# Mutating a nanobody against lactoylglutathione lyase

The target was lactoylglutathione lyase from Actinomycetes, possibly a single domain of it.

Target sequence: MRTLHVGLRVSEPERSLAFYTAVGYRLVGTVEGTAHGSLTMLQLPGDDFVTIELVHDPARGAAGPGDGLNHLVIQVESVAETHADLAARGIEPGPIERPGGPAGPQTCWISDPDGYRIELVQWPDGHPDGLTRADFR

Starting nanobody, numbered sequentially rather than by an antibody scheme: EVQLVESGGGVVQPGGSLRLSCAASGSTSGISAMYWYRQAAGIERELIATIFSSGSTLYVDSVKGRFTISRDNSENTMYLQMNSLRAEDTGLYYCAALVNTGGNYPFYWGQGTLVTVSS

Here is the predicted structure of the unmutated complex.
Amino acid sequence: MRTLHVGLRVSEPERSLAFYTAVGYRLVGTVEGTAHGSLTMLQLPGDDFVTIELVHDPARGAAGPGDGLNHLVIQVESVAETHADLAARGIEPGPIERPGGPAGPQTCWISDPDGYRIELVQWPDGHPDGLTRADFR
Amino acid sequence: EVQLVESGGGVVQPGGSLRLSCAASGSTSGISAMYWYRQAAGIERELIATIFSSGSTLYVDSVKGRFTISRDNSENTMYLQMNSLRAEDTGLYYCAALVNTGGNYPFYWGQGTLVTVSS
């Protein structure tokens, strides 16, 4: 079995699509009239399949992360270049940090229009594009 | 607060051209990007073109090579040049703006302008 995508409730699907497009996502497709409302399917160019599903239910009020969803993580090849690209597109990225010290990853944060936090991570040279069992030995 | 007003819609024959305008007013200095959406009868609005504050642009495949999004030097007006129009381009065309206000991203809509492509 394999993890596919996360579903995020959104207050305004067109607003969220505009934000994620500025981040670099592509619209894959939409599904209307589901039991949960309308669905907007997104992926990054490096993704093999849909990775974000935006869910809009007009019968529900404003969306938000609540108490449970802390953040999402996106791997980037260069935090510095991505930070500059996002700023040029009018997205306000947070400061570049190195939370694990000089040998650790570089990170910065963005927030989407509904308050979902997204961590952008550049792993050190030679590290896989994400955490593996090797990181916890 | 940002106000958006579209204009330039009308009736045109297939293969013809139209230029839509979107005038932005209010607190426009924080505009991150501006967009054109279109809505055919009975269908949800679809994003068709984006222009970022940097000047870079994105298009959906169905309009690439036919439509051009731009901004004029007066900074408050966005355009959509539509060439080689087809019957399936008929619909309401909406301007939209994403505004960055200190890491918040309020989103504003225009009222729409109607484009009809018919012989």

All structures and binding effects described here were predicted by computation, and none was measured experimentally.

## Variant 1: F52Y+Y105F

The F52Y+Y105F variant's predicted affinity sank far below that of the starting design, which remained the incumbent. Binder F52, in CDR2, had rested against target A22 and R89. Binder Y105, in CDR3, had contacted target F19, I91 and P113 and hydrogen-bonded to the E92 backbone. One ring gained a hydroxyl and the other lost one, but no reliable complex emerged to show which change mattered.

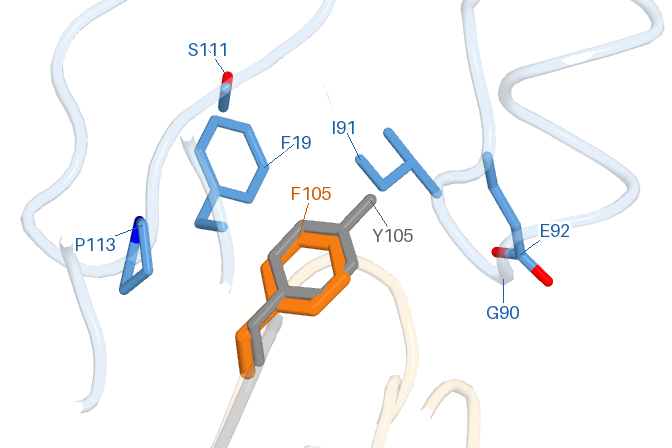
Y105F is shown with the old side chain in gray, the new in orange, and target residues including F19, I91, E92 and P113 in blue. Throughout, dashed lines are the polar contacts of just the one model drawn; some don't hold up in repeat predictions, and the text doesn't count them.

## Variant 2: S32D+F107K

With S32D+F107K, the nanobody was predicted to bind much more loosely. Binder S32, in CDR1, had hydrogen-bonded to the target G90 backbone, while F107, in CDR3, had lain against helical target residues E14, R15 and A18. Charged groups are costly to strip of water, which may explain why the variant could not be placed with confidence.

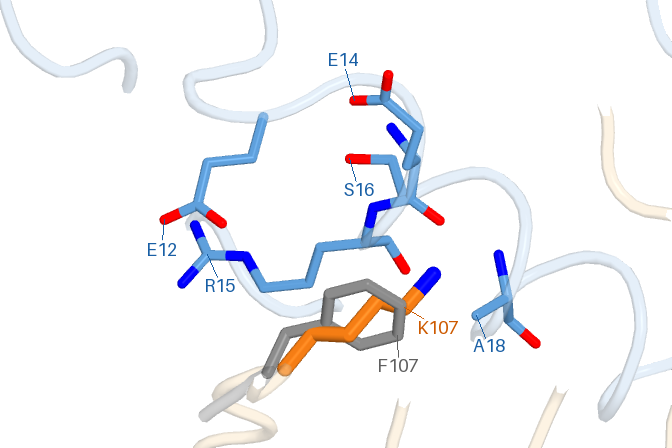
F107K is overlaid on the earlier pose, near target E14, R15 and A18.

## Variant 3: S32A+F107Y

When S32A+F107Y was introduced, predicted binding was weakened. Alanine removed the binder hydroxyl that had reached target G90, and tyrosine added one to the ring beside the target helix. These gentler substitutions cost less than the charged pair, but still gave no dependable structure.

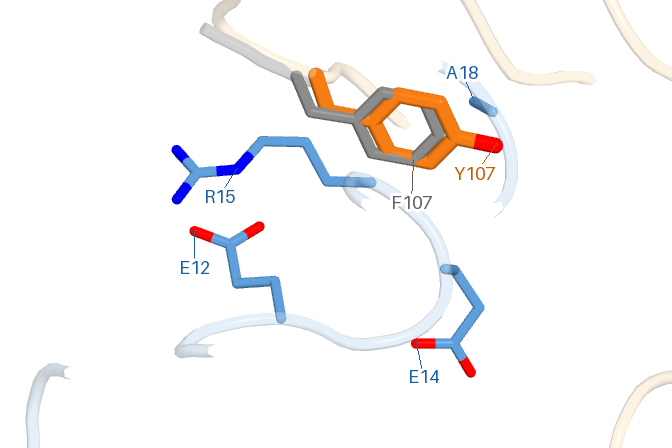
F107Y is shown beside target E12, E14, R15 and A18.

## Variant 4: S54D

The S54D variant's predicted affinity rose above the incumbent's. This binder CDR2 position kept its contact with target A88, although their backbone hydrogen bond was no longer seen, and binder F52 gained contact with target T21. Aspartate may have suited the positive charge of nearby target R89, though no salt bridge appeared in this model. S54D was carried forward.

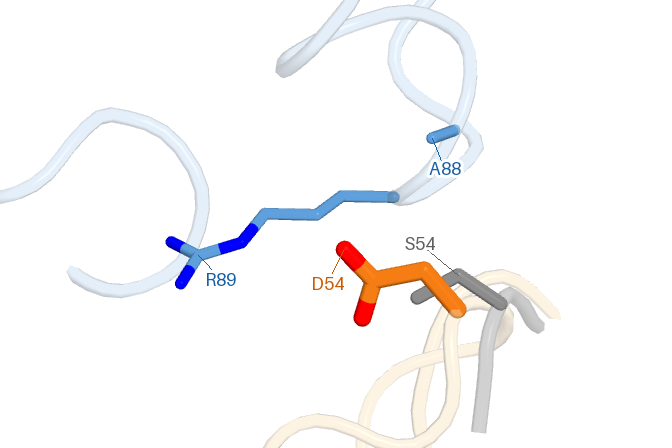
S54D is shown beside target A88 and R89.

## Variant 5: S56R+F107S

With S56R+F107S, the nanobody was expected to bind far more loosely. Binder S56, in CDR2, had only grazed target R89, and arginine there risked charge repulsion. Serine at binder position 107 removed the ring covering the target helix. Either change could explain the lack of a credible complex.

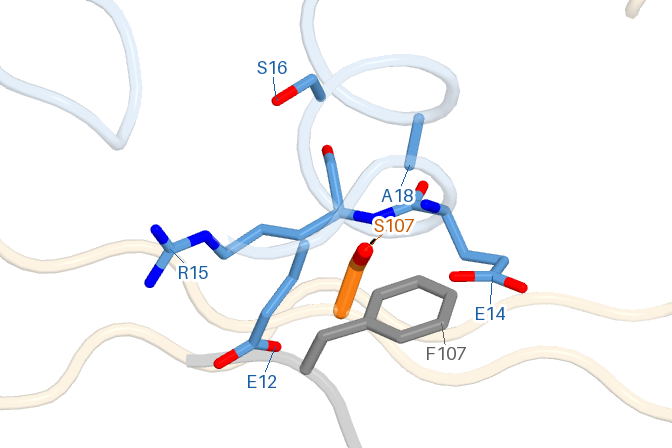
F107S is shown near target E14, R15 and A18.

## Variant 6: L98I

Introducing L98I greatly weakened modelled binding. Binder L98, in CDR3, had sat against target A18, and the variant had no trustworthy pose. Isoleucine is also hydrophobic but branches closer to the backbone, so side-chain shape appeared to matter here.

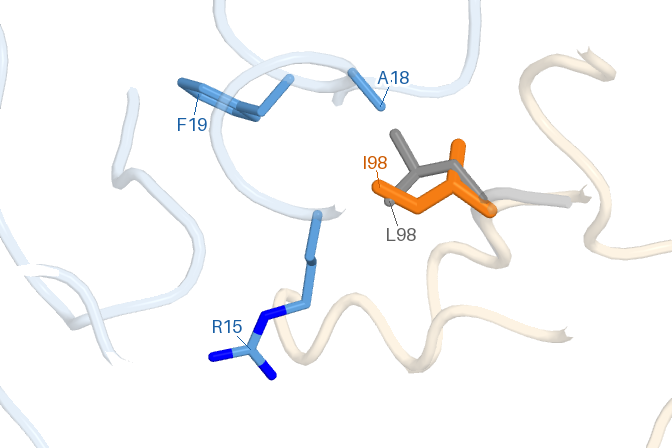
L98I is shown beside target R15, A18 and F19.

## Variant 7: Y35L+L58F+G103R

The Y35L+L58F+G103R variant's predicted affinity climbed far above the incumbent's. In the binder's CDR1, L35 preserved the contact with target A18 using a smaller side chain. In CDR2, F58 reached target T21, where leucine had made no lasting contact. In CDR3, R103 gave up glycine's backbone hydrogen bond to target E92.

Elsewhere, binder Y37 picked up a hydrogen bond to the target backbone at E14, as did binder S53 at R89 and G90. No single mutation could be credited from this comparison, and all were carried forward.

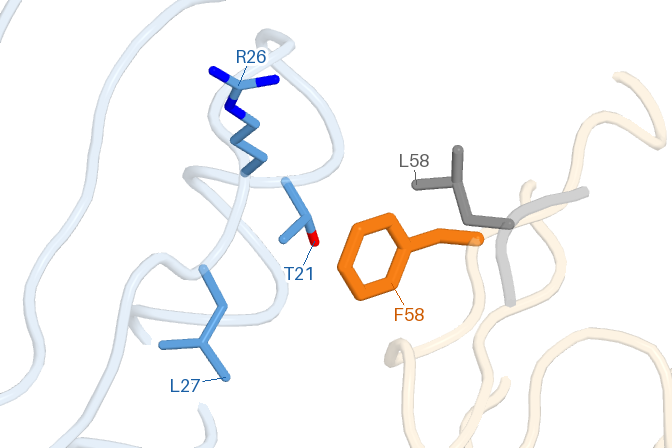
L58F is shown beside target T21, R26 and L27.

## Variant 8: S32A+F58L

With S32A+F58L, the nanobody was predicted to bind more tightly, and it became the incumbent. Binder A32 still touched target G90 without serine's hydrogen bond, the restored L58 held on to target T21, and binder F107 regained target A18. Neither the hydroxyl at 32 nor the ring at 58 therefore seemed essential.

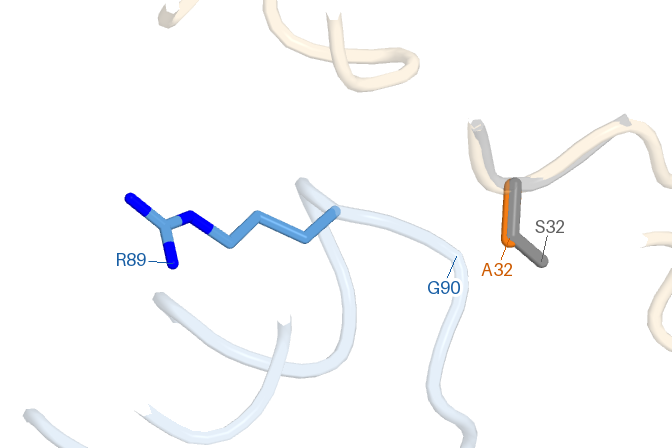
S32A is shown beside target R89 and G90.

## Variant 9: L35Y

When L35Y was introduced, predicted binding was sharply weakened. Binder L35 had contacted target A18, and restoring tyrosine left no convincing complex. This isolated reversal suggested that leucine had contributed to the gain in variant 7, perhaps by fitting more easily against the helix. Tyrosine had reached A18 in earlier designs, so its fit probably depended on the surrounding sequence.

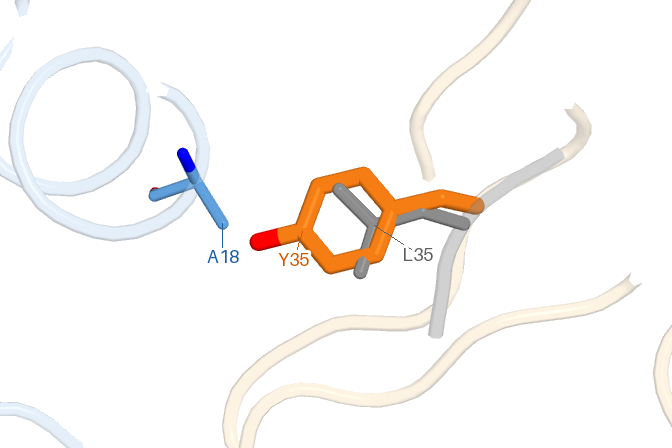
L35Y is shown beside target A18.

## Variant 10: L58D+L98F+F107Y

The L58D+L98F+F107Y variant's computed affinity fell far below the incumbent's. Binder D58 traded target T21 for a salt bridge with R26, and binder F98 added target R15 and I91 to its contacts with A18 and F19. Binder D54 formed a salt bridge with target R89, while Y105 reached target R15 and D112.

However, binder L35 and Y107 both lost target A18, and Y37 lost its hydrogen bond to target E14. The bulkier side chains may have disturbed the fit along the helix, and the added contacts did not compensate.

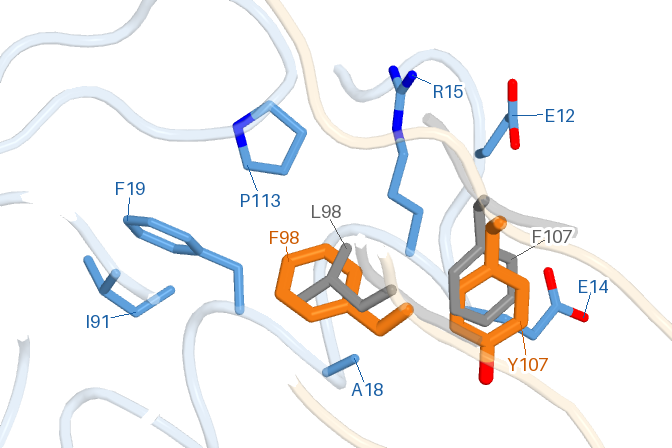
L98F and F107Y are shown near target E14, R15, A18, F19 and I91.

## Variant 11: L98D+Y105V

With L98D+Y105V, modelled binding was much looser. Binder L98 and Y105 had together covered a hydrophobic target patch formed by A18, F19, I91 and P113. A carboxylate and a short valine probably matched it poorly, though no reliable structure was available to confirm this.

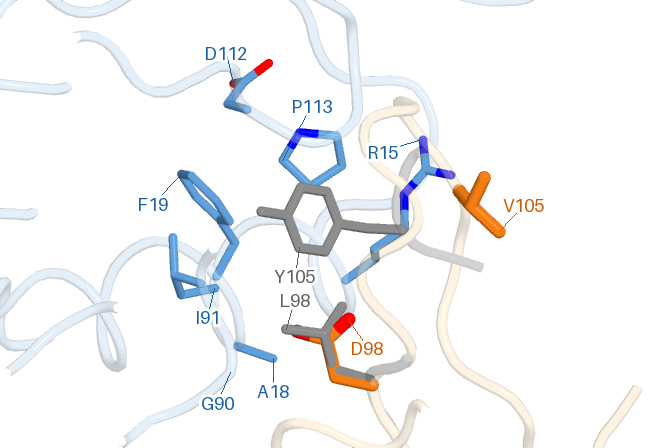
Y105V and L98D are overlaid on the earlier pose, near target A18, F19, I91 and P113.

## Variant 12: F107Y

Introducing F107Y alone greatly weakened predicted binding. Phenylalanine had touched target E14, R15 and A18, whereas tyrosine made no persistent contact. Binder Y37 also lost its hydrogen bond to target E14, and binder E44 left target E32. The only chemical difference was a hydroxyl, suggesting that the site lacked room or a partner for it.

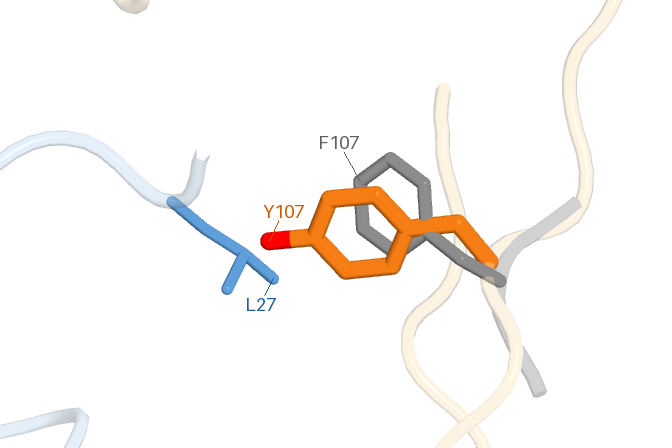
F107Y is shown with target L27, with the old binder overlaid on the new pose.

## Variant 13: S56Q+F107R

The S56Q+F107R variant's predicted affinity dropped far below the incumbent's. Binder S56 had by now formed a hydrogen bond to target R89, which the longer glutamine might not have reproduced. Arginine at binder position 107 replaced the ring lying on target E14, R15 and A18. Although E14 offered an opposite charge, no well-defined complex resulted.

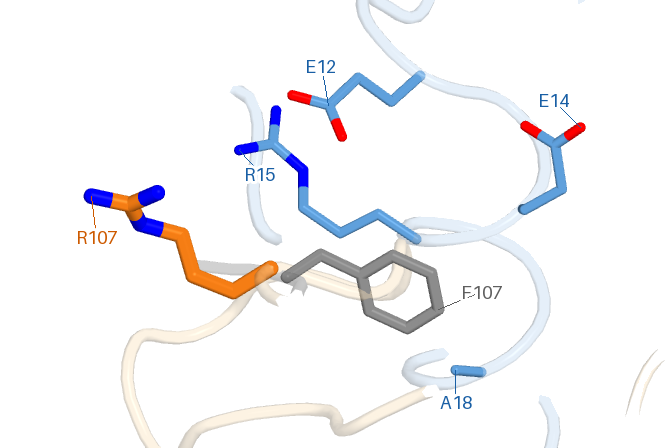
F107R is overlaid on the earlier pose, near target E12, E14, R15 and A18.

## Variant 14: R103G+P106L

With R103G+P106L, the nanobody was expected to bind more tightly. Neither of the old CDR3 residues had consistently touched the target. Binder G103 recovered its backbone hydrogen bond to target E92, while L106 merely brushed target R15.

Binder D54 gained packing and a salt bridge with target R89, and Y105 reached target R15, although L35 left target A18 and Y37 lost its bond to target E14. Adding glycine and removing proline may have let the loop settle differently. Both mutations were carried forward.

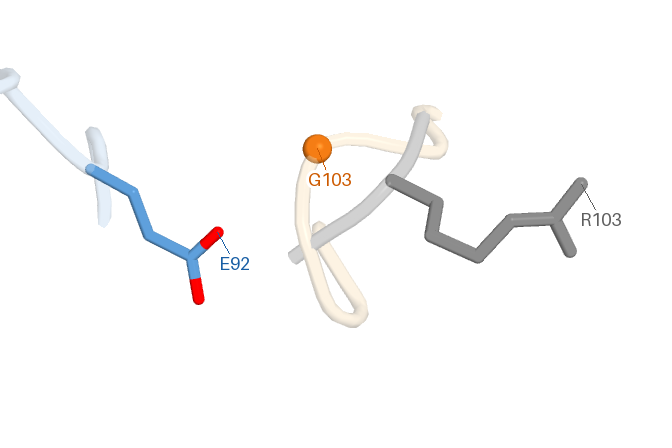
R103G is shown beside target E92.

## Variant 15: F52R

When F52R was introduced, computed binding was severely weakened. Binder F52 had nestled against target T21, A22 and R89. Arginine removed that ring and presumably brought a like charge close to R89, and the variant could not be reliably positioned.

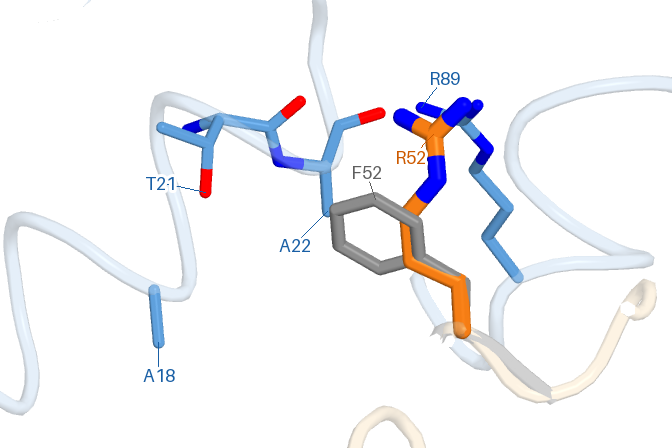
F52R is overlaid on the earlier pose, near target T21, A22 and R89.

## Variant 16: S56D+F107D

The S56D+F107D variant's expected affinity sank far below the incumbent's. Binder S56 had hydrogen-bonded to target R89, and F107 had leaned on target E14 and R15. Aspartate at 56 could in principle have paired with R89, but at 107 it removed the ring and risked repelling E14. The structure was too uncertain to separate these effects.

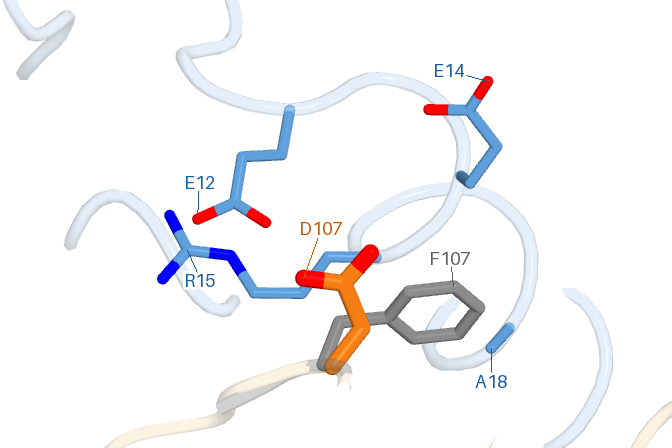
F107D is overlaid on the earlier pose, near target E12, E14 and R15.

## Variant 17: F52M+L98M

With F52M+L98M, the nanobody was predicted to bind much more loosely. Binder M52 kept target A22 and R89 but lost T21, while M98 kept target A18 and added F19. Binder L35 regained target A18, and Y37 its bond to target E14. However, target R89 lost its packing with binder D54 and its hydrogen bond with S56, and binder Y105 left target R15. Flexible methionines may have supported the interface less well than the shapes they replaced.

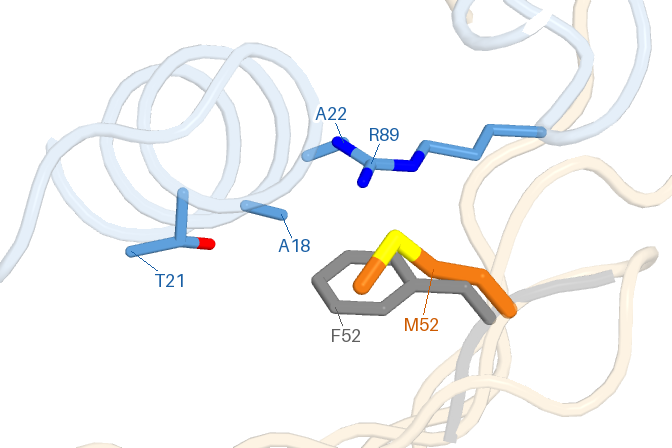
F52M is shown near target T21, A22 and R89.

## The final design and what the target favored

The best design was variant 14, which carried S32A+Y35L+S54D+P106L relative to the start. Its interface was confidently modelled, and its predicted binding was far better than the starting nanobody's.

Final sequence: EVQLVESGGGVVQPGGSLRLSCAASGSTSGIAAMLWYRQAAGIERELIATIFSDGSTLYVDSVKGRFTISRDNSENTMYLQMNSLRAEDTGLYYCAALVNTGGNYLFYWGQGTLVTVSS

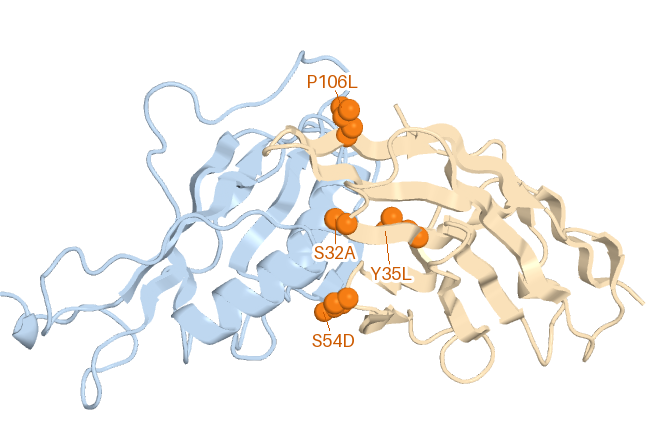
The final complex is shown with the target in pale blue, the binder in pale orange, and side chains that differ from the start as orange spheres.

The predictions favored closely fitting hydrophobic side chains along the target helix: binder F107 against target E14 and R15, L98 against target A18, and F52 against target T21 and A22, as well as nearby R89. Binder Y105 covered target F19, I91 and P113, though it was never mutated alone. Leucine was preferred to tyrosine at binder position 35. Framework residues Y37, E44, L47 and W109 also made contact but went untested.

Around this core, the models favored small or short polar binder residues. Aspartate at 54 complemented target R89, which S56 also hydrogen-bonded. Binder S53 and N100 engaged the target backbone between A88 and G90, the backbone of G103 reached target E92, and alanine sufficed at 32.

The predictions argued against putting charges at binder positions 52, 98 or 107, although only F52R tested this in isolation. They also disfavored changes that looked conservative, since both L98I and F107Y were very costly on their own.